Student: Which surface of the target does this nanobody cover? The target is a DUF7718 domain-containing protein from Archaea, and both chains are numbered sequentially from their first residue.
Target sequence: MGMKEIYVKDLDLGHKRRLIKKLYKVKKSKEYPIGLKFCIQYLYQRNDEWLEIVRIDNYLHQNKPGTHIHLFNKEQVKREELTFKEAEIRAEETAEKIIGFLEGEKNGKD
Starting nanobody sequence: QVQLVESGGGLVQAEGSLRLSCLVSGDTESIGPAGWYRQAPGKQREFVARILESGLTVYADSVRGRFTISKDNSKKTLYLQMGSLQPEDTAVYYCRLIDIDDYWGQGTQVTVSS

A model of the two together, with the target as the first chain:
């Protein structure tokens, strides 16, 4: 409520990668003290299915404000305060490490 | 207001080398995540290489070990060093800067003769 889109982008990076960036201006509050709400999603395609490898957002999740990092196949959420730009960088770097592990483990076992 | 200009393309013999440059101009403080793509005649544009903010690199399988992507933030220039070139590397090569907006260069032709 009171949320204004600054931009939403869904970028095809090629090589089965996709980057979704969402940035909104919201009313400043204790949940959003800087007045920004954002989500970065880095997706990887396997077997015609887009998998969310990394998601970083500052959405109110359960009962805590602040920035949360969600990793593929991990149920625990990591917390680290990041700006929107820092979150983008972290998401891409973390996702490529995870993808490299997934693809390297597959190739290495054969 | 970001502009990308590729240079360094040309005609080269098979097994040869070529270095592409992409000059980034406009309102950016550094080269963010950036990459090279290529389009051969009659084919769809395909990924070649990408370099992340940290310097981590990602390559298509067809070029790994032969091509090297790099950047020089002080010169705002992205590079693609291409070695062991083969005729199937013939294509128009495009640089891409992934920022708030998605920017592409005009392309530079690389032709590898056998």
């Amino acid at each position: 409520m009171g949320m204004k889109e600054i931009y939403v982008k869904d970028l095809d990076l090629g090589h089965k990668r996709r980057l979704i960036k969402k940035l909104y201006k919201v009313k400043k509050s204790k949940e959003y003290p800087i007045g920004l709400k954002f989500c970065i999603q880095y997706l990887y395609q396997r077997n015609d299915e887009w998998l969310e490898i990394v998601r970083i957002d500052n959405y109110l999740h359960q009962n805590k404000p602040g920035t949360h990092i969600h990793l593929f196949n991990k149920e625990q959420v990591k917390r680290e305060e990041l700006t929107f730009k820092e979150a983008e960088i972290r998401a891409e770097e973390t996702a490529e490490k995870i993808i490299g592990f997934l693809e390297g483990e597959k190739n290495g076992k054969d | 207001q970001v502009q990308l200009v590729e240079s360094g393309g040309g005609l080269v013999q098979a097994e040869g080398s070529l270095r592409l440059s992409c000059l980034v101009s406009g309102d950016t403080e550094s080269i963010g995540p950036a990459g090279w793509y290529r389009q051969a005649p009659g084919k769809q544009r395909e990924f070649v290489a990408r370099i992340l903010e940290s310097g981590l690199t990602v390559y298509a399988d067809s070029v790994r070990g032969r091509f090297t992507i790099s950047k020089d933030n002080s010169k705002k220039t992205l590079y693609l060093q291409m070695g062991s070139l083969q005729p199937e590397d013939t294509a128009v090569y495009y640089c891409r800067l992934i920022d708030i907006d998605d920017y592409w260069g005009q392309g530079t032709q690389v032709t590898v003769s056998s």

Tutor: It covers two neighboring patches. One is a helical face rich in acid: the target's Glu88, Glu92, Glu93 and Glu96, with Ile89, Lys85 and Lys97 among them. The other is made of strands, with Tyr7, Lys9, Leu11, Asp12, Leu13, Gly14, Arg17, Leu19, Lys21 and Tyr42, plus His15 in a loop. In the starting pose, the binder's CDR1 and CDR2 lie mostly against the helices, while CDR3 runs along the strands. Two framework residues, Tyr37 and Phe47, reach Leu13, Gly14 and His15. Every structure and every verdict on binding here is computed; none comes from an experiment.

Student: Let's begin in CDR3. Does Arg96→Ile reduce the binder's predicted affinity for the target?

Tutor: Yes, it reduces it by a wide margin, so the starting design stays the baseline. In the baseline, the side chain of the binder's Arg96 hydrogen-bonds to the backbone of the target's Asp12. Isoleucine has no polar group in its side chain, so it can't make that bond, which probably accounts for at least part of the loss. The mutant's own placement is too uncertain to read any new contacts from it.

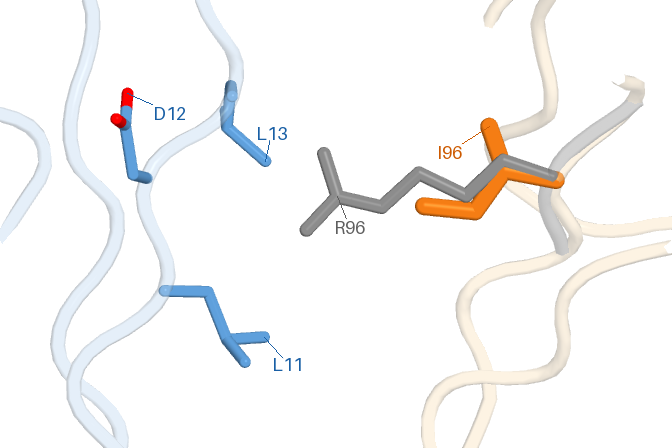
Arg96→Ile, laid onto the earlier design's pose, with the old side chain in gray, the new one in orange and the target's Leu11, Asp12 and Leu13 in blue. Throughout, dashed lines are the polar contacts of just the one model drawn; the text follows the consensus of the predictions, so the two can differ.

Student: Further along the same loop, true or false: Ile100→Glu would boost the predicted affinity for the target.

Tutor: False; predicted affinity goes down, and steeply. The baseline is unchanged. There, the binder's Ile100 rests against the target's Tyr7, a largely nonpolar contact. Glutamate brings a negative charge to that spot, and a likely reading is that the charge is poorly accommodated beside the tyrosine. That remains a guess, because the prediction doesn't settle on a reliable arrangement for this mutant.

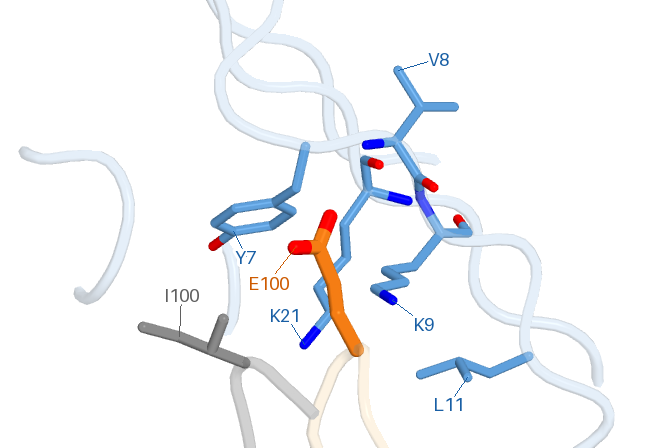
Ile100→Glu, laid onto the earlier design's pose, with the target's Tyr7, Val8, Lys9, Leu11 and Lys21.

Student: Between those two sits Ile98. Estimate whether Ile98→Leu improves, impairs, or maintains binding.

Tutor: It likely maintains binding, so the baseline stays as it is. The binder's Ile98 sits against the target's Leu13, and leucine at the same position does too. The two side chains are similar in size and equally nonpolar, which is probably why the exchange makes so little difference.

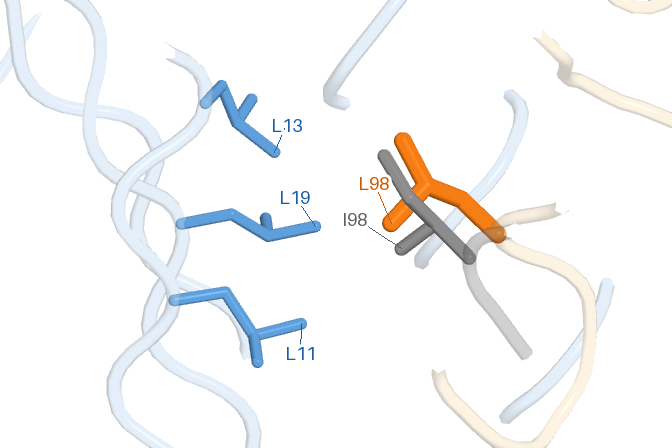
Ile98→Leu, with the target's Leu11, Leu13 and Leu19.

Student: Now CDR2. Is predicted binding to the target preserved in the Val58→Tyr variant?

Tutor: No, it's reduced, and the baseline doesn't change. Val58 is a small side chain lying against the target's Glu96. Tyrosine is much larger and carries an aromatic ring, so crowding is a plausible cause. The mutant's pose is too unsure to show where the ring would go.

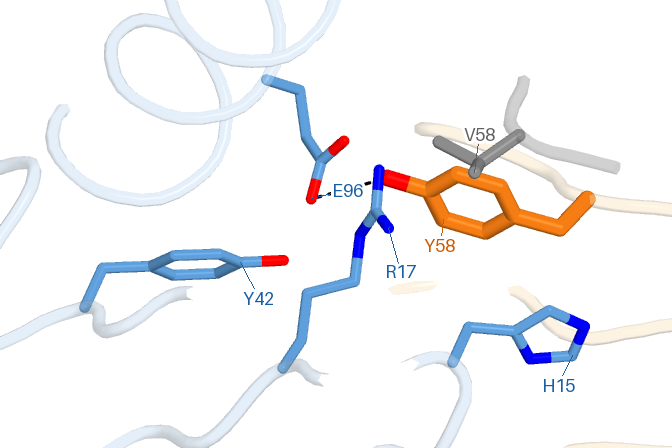
Val58→Tyr, with the target's His15, Arg17, Tyr42 and Glu96.

Student: Back to position 100, still isoleucine in the baseline. What's Ile100→Ser likely to do to binding?

Tutor: Likely enhance it, by a clear step, so this mutant becomes the baseline. The contacts don't explain the gain. Ile100 leans on the target's Tyr7, whereas Ser100 hardly meets it, so the visible change is a loss. What can be said is that a small, uncharged polar side chain is predicted to suit this spot better than isoleucine, and that glutamate, also polar but charged and larger, is not.

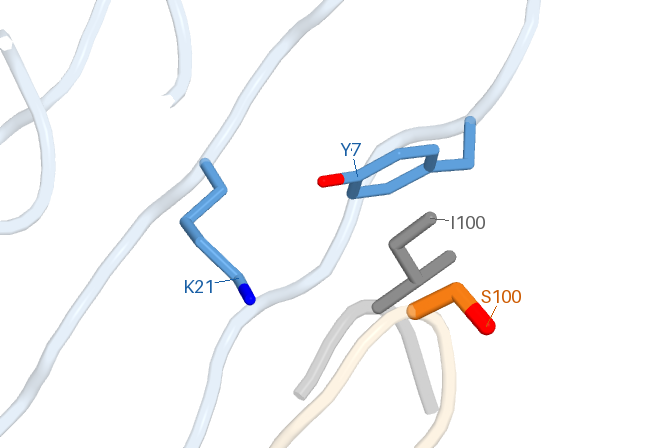
Ile100→Ser, with the target's Tyr7 and Lys21.

Student: With Ser100 in place, does Arg96→Ser reduce the predicted affinity for the target?

Tutor: Yes, it reduces it, and the Ser100 design remains the baseline. Arg96 bonds through its side chain to the backbone of the target's Asp12, but Ser96 has no lasting contact with the target. Serine is polar, yet far shorter than arginine, so it probably can't reach.

The whole pose also moves. The binder's Tyr37 loses both its hydrogen bond to the backbone of the target's Leu13 and its packing there. Arg50 now bonds to that backbone instead and is no longer close to the like-charged Arg17 of the target. The binder's Glu53 gains a salt bridge with the target's Lys85 but comes near the target's Glu88, another acid. Those gains evidently don't make up for the losses.

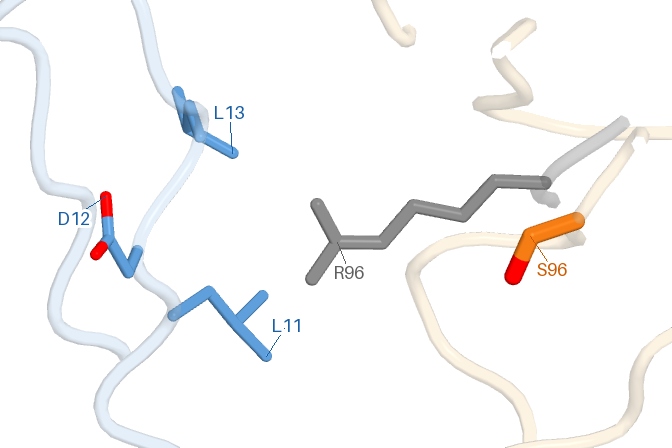
Arg96→Ser, with the target's Leu11, Asp12 and Leu13.

Student: Position 58 again, where the baseline has valine. True or false: Val58→Ile would boost the predicted affinity for the target.

Tutor: True, predicted affinity goes up, and plainly so. This mutant is the new baseline, carrying both Ser100 and Ile58. Valine and isoleucine both lie against the target's Glu96, so the type of contact is the same. Isoleucine is slightly larger, and the extra nonpolar surface may fill the space better, while tyrosine at this position seems to be too much.

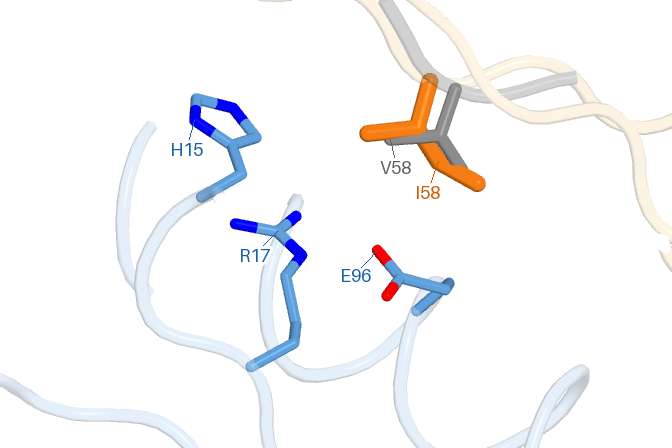
Val58→Ile, with the target's His15, Arg17 and Glu96.

Student: Also in CDR2, estimate whether Glu53→Tyr improves, impairs, or maintains binding.

Tutor: It likely maintains binding, so the baseline is kept. The binder's Glu53 packs against the target's Ile89, and Tyr53 does the same. Removing the charge and adding a ring changes the chemistry a good deal, yet the predicted binding hardly responds. Perhaps the charge contributes little here.

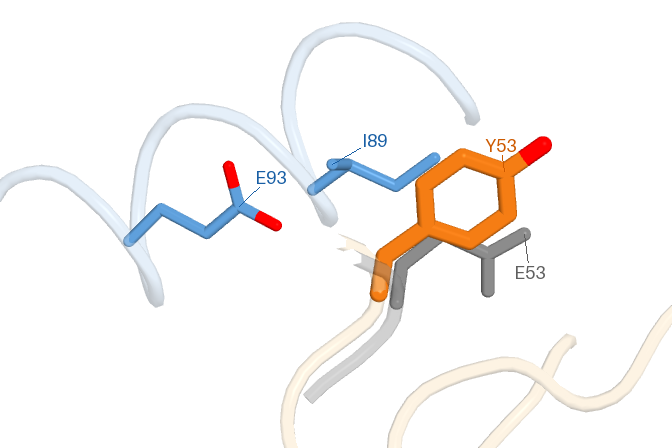
Glu53→Tyr, with the target's Ile89 and Glu93.

Student: Is predicted binding to the target preserved in the Ser100→Thr variant?

Tutor: Yes, essentially preserved, and Ser100 stays in the baseline. In this baseline, the backbone of Ser100 hydrogen-bonds to the target's Tyr7. Thr100 instead packs on Tyr7, bonds to the target's Lys21 through its backbone, and bonds to the target's Glu88 through its side chain. That looks like a richer set of contacts, but no predicted gain comes with it. Threonine is also small and uncharged, so it may simply be another side chain this spot tolerates.

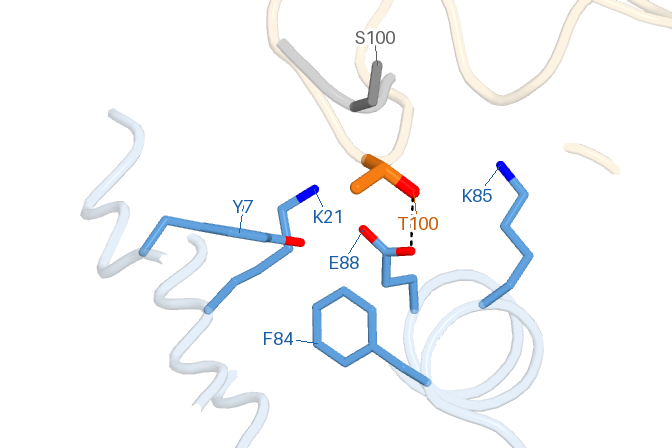
Ser100→Thr, with the target's Tyr7, Lys21, Phe84, Lys85 and Glu88.

Student: CDR1 hasn't come up yet. What's Pro33→Ser likely to do to binding?

Tutor: Likely enhance it, again by a clear step. The baseline now carries Ser33, Ile58 and Ser100. Pro33 packs against the target's Glu92, while Ser33 hydrogen-bonds to it. Proline's side chain can't form a hydrogen bond and serine's can, so a polar partner for this acid is a reasonable explanation.

There are changes further off too. The binder's Ile98 regains its packing on the target's Leu13, and the binder's Asp101 loses a salt bridge with the target's Lys9. The new bond at position 33 may therefore not be the whole story.

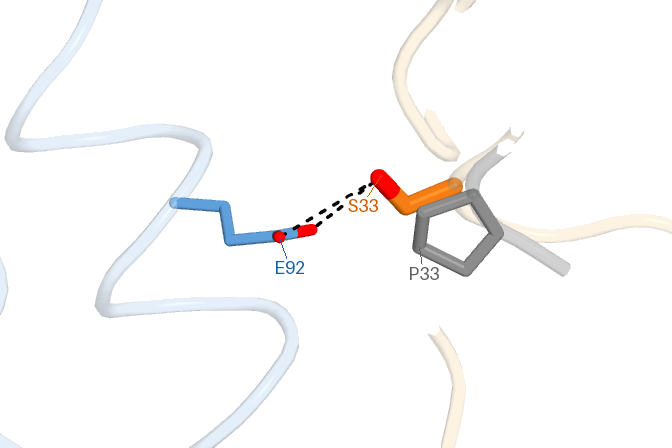
Pro33→Ser, with the target's Glu92.

Student: Since Asp101 has just been mentioned, does Asp101→Asn reduce the predicted affinity for the target?

Tutor: No, it leaves it as is, and the baseline stands. In the baseline, Asp101 only brushes the target's Tyr7 and Lys9, and Asn101 only brushes Tyr7. Asparagine is about the same size as aspartate but has no charge. With so slight a contact to begin with, there is probably little to lose.

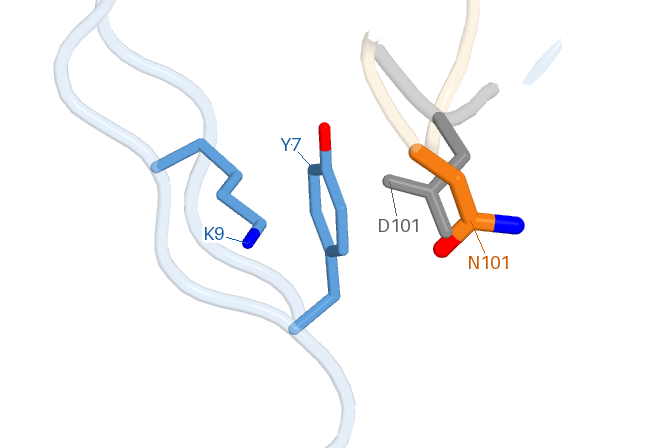
Asp101→Asn, with the target's Tyr7 and Lys9.

Student: Next to Ile58 is Tyr59. True or false: Tyr59→Leu would boost the predicted affinity for the target.

Tutor: False; predicted affinity stays level, and the baseline is unchanged. The backbone of the binder's Tyr59 hydrogen-bonds to the target's His15. In the mutant that bond is gone, and Leu59 makes only a glancing contact with His15. The prediction treats the loss as minor, so this bond doesn't appear to be essential.

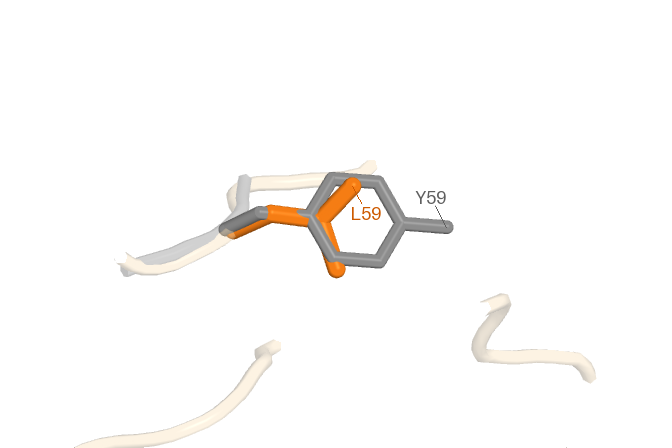
Tyr59→Leu, where no target residue is close enough to be drawn.

Student: Elsewhere in CDR2, estimate whether Leu56→Glu improves, impairs, or maintains binding.

Tutor: It likely impairs binding, so Leu56 stays in the baseline. Leu56 lies at the edge, lightly touching the target's Glu93, Glu96 and Lys97. Glu56 keeps no steady contact, and the backbone hydrogen bond from the binder's Glu53 to the target's Glu93 disappears as well. A negative charge placed near two target acids is probably repelled, and the nearby lysine doesn't seem to compensate.

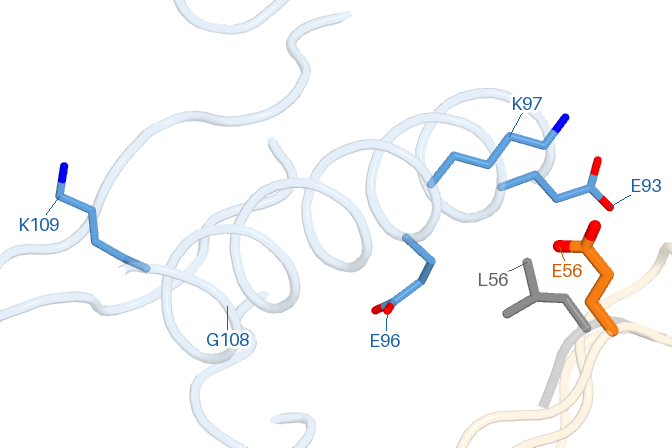
Leu56→Glu, with the target's Glu93, Glu96, Lys97, Gly108 and Lys109.

Student: In CDR3, is predicted binding to the target preserved in the Asp99→Thr variant?

Tutor: Yes, essentially preserved, with no change of baseline. The binder's Asp99 hydrogen-bonds to the target's Lys21 through its backbone, and so does Thr99. Because the bond doesn't depend on the side chain, it survives the swap, which is likely why the outcome barely moves.

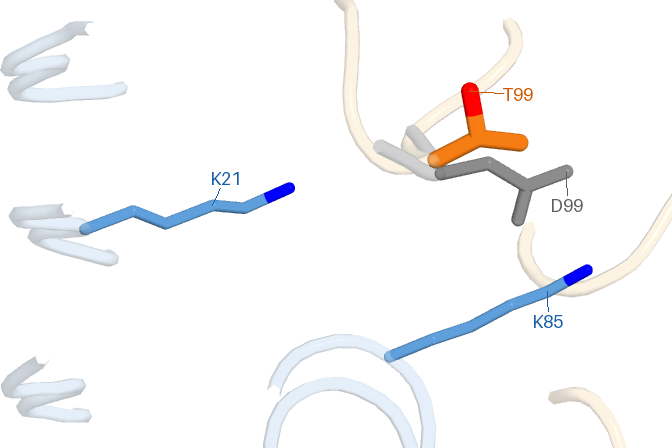
Asp99→Thr, with the target's Lys21 and Lys85.

Student: Position 56 once more, starting from leucine. What's Leu56→Ser likely to do to binding?

Tutor: Likely nothing, so the baseline keeps leucine. Ser56 is smaller and only grazes the target's Glu93, losing the light touches on Glu96 and Lys97. Those touches seem to matter little. Unlike glutamate, serine adds no charge near the acids.

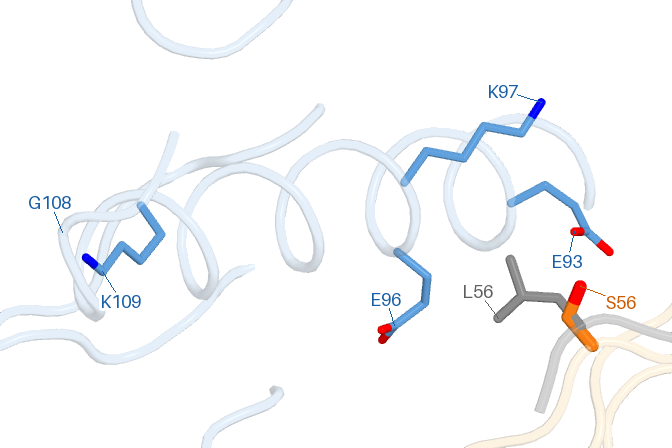
Leu56→Ser, with the target's Glu93, Glu96, Lys97, Gly108 and Lys109.

Student: Does Ser54→Arg, also in CDR2, reduce the predicted affinity for the target?

Tutor: No, it leaves it as is, and the baseline is retained. Ser54 bonds to the target's Glu93 through both its backbone and its side chain. Arg54 keeps the backbone bond, packs on Glu93 and forms a salt bridge with it, as opposite charges would suggest.

Elsewhere, two backbone hydrogen bonds drop out: the binder's Glu53 to the target's Glu93, and the binder's Asp99 to the target's Lys21. Perhaps the gain and the losses roughly cancel.

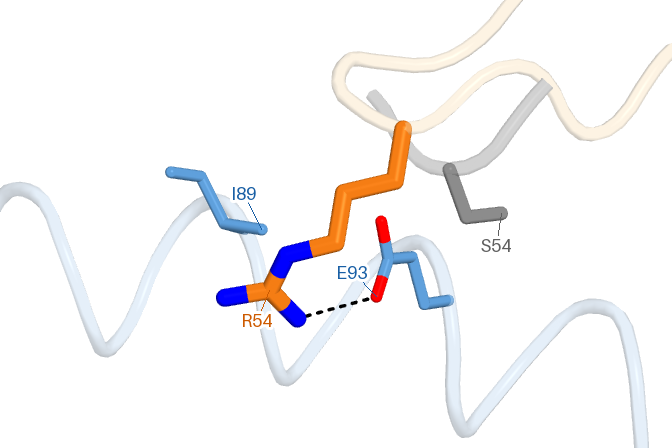
Ser54→Arg, with the target's Ile89 and Glu93.

Student: The baseline has changed since Arg96→Ile first came up. True or false: in this new setting, Arg96→Ile would boost the predicted affinity for the target.

Tutor: False; predicted affinity goes down, again by a wide margin, and the baseline keeps Arg96. The side-chain bond to the backbone of the target's Asp12 is lost, and Ile96 finds no steady contact to replace it. Isoleucine's lack of a polar group remains the simplest explanation.

Other contacts fall away too: the binder's Arg50 loses its salt bridge with the target's Glu92, Ser100 its backbone bond to Tyr7, and Asp102 its packing on Leu11. The only gain is the binder's Asp101 packing on the target's Lys9.

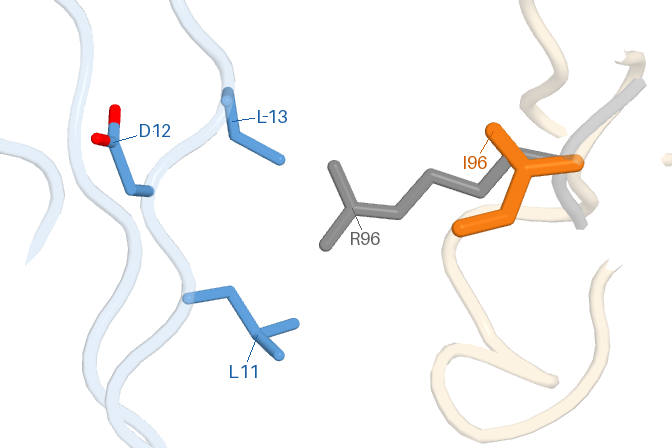
Arg96→Ile in the later baseline, with the target's Leu11, Asp12 and Leu13.

Student: Beside Ile58 in CDR2, estimate whether Thr57→Asn improves, impairs, or maintains binding.

Tutor: It likely impairs binding, so Thr57 stays in the baseline. The contacts offer no explanation: neither Thr57 nor Asn57 has a steady contact with the target. An effect on the loop itself is possible, but nothing here shows one.

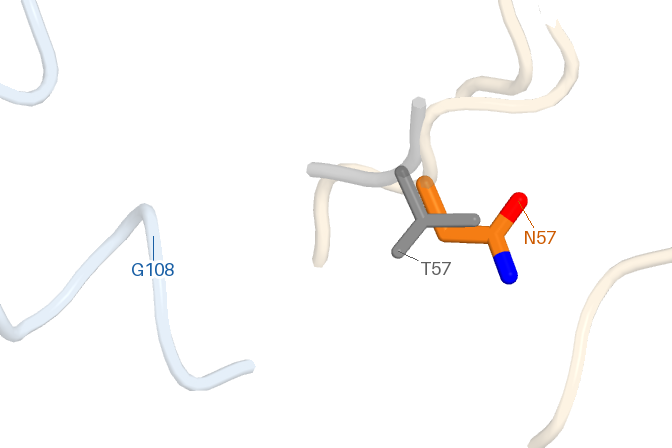
Thr57→Asn, with the target's Gly108.

Student: Is predicted binding to the target preserved in the Leu56→Thr variant?

Tutor: Yes, essentially preserved, and leucine stays in the baseline. Like serine, Thr56 just grazes the target's Glu93 and gives up the faint contacts with Glu96 and Lys97. Both are small and uncharged, which this edge position seems to accept.

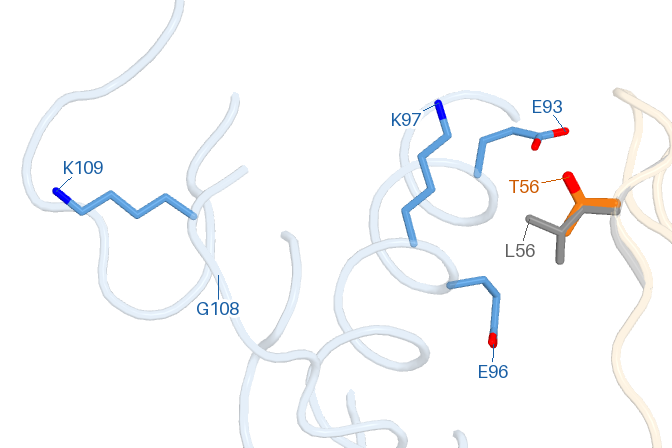
Leu56→Thr, with the target's Glu93, Glu96, Lys97, Gly108 and Lys109.

Student: So which design is the best overall?

Tutor: The one carrying Pro33→Ser + Val58→Ile + Ile100→Ser. It is predicted to bind far better than the starting design, and its modelled interface is a confident one.
Best design sequence: QVQLVESGGGLVQAEGSLRLSCLVSGDTESIGSAGWYRQAPGKQREFVARILESGLTIYADSVRGRFTISKDNSKKTLYLQMGSLQPEDTAVYYCRLIDSDDYWGQGTQVTVSS

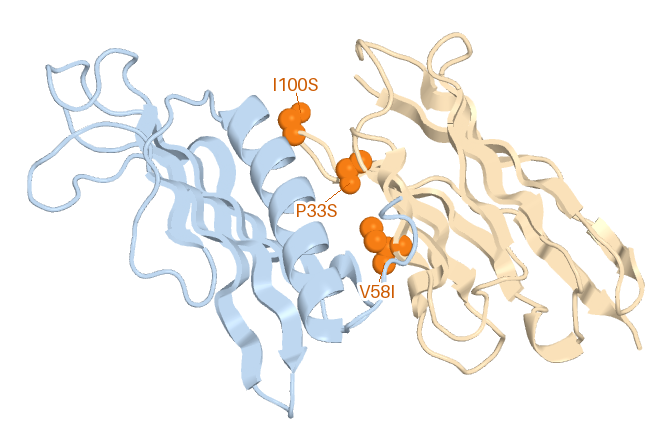
The whole final complex, with the target in pale blue, the binder in pale orange and the side chains that differ from the start as orange spheres.

Student: What does this target want from a binder, then?

Tutor: The predictions favor arginine at position 96 above all. Its side chain holds the backbone of the target's Asp12, and both isoleucine and serine there are costly. Position 100 favors a small, uncharged polar residue: serine is better than isoleucine, threonine matches serine, and glutamate is to be avoided. Position 58 favors a mid-sized nonpolar side chain against Glu96, with isoleucine ahead of valine and tyrosine a poor choice. At position 33, serine is favored over proline, probably for its bond to Glu92, though other contacts shift at the same time.

Position 98 accepts isoleucine or leucine against Leu13. Position 56 tolerates leucine, serine or threonine, but not glutamate, so extra negative charge facing the acidic helix looks unwise. Position 57 is best left as threonine, for reasons the contacts don't reveal. Positions 53, 54, 59, 99 and 101 each accept the one replacement tried, so they offer some freedom.

Other residues appear to carry part of the interface but are never varied here, so their importance is inferred from contacts alone. The binder's Arg50 pairs with the target's Glu92 and Glu96 and bonds to Tyr42. Tyr37 bonds to the backbone of Leu13 and packs on it, Phe47 packs on Gly14 and His15, Leu52 lies against the helix acids, and Asp102 packs on Leu11. Keeping them is the cautious choice. One more habit is worth learning: more contacts don't guarantee a better prediction, as Thr100 shows, and fewer don't rule one out, as the move from Ile100 to Ser100 shows.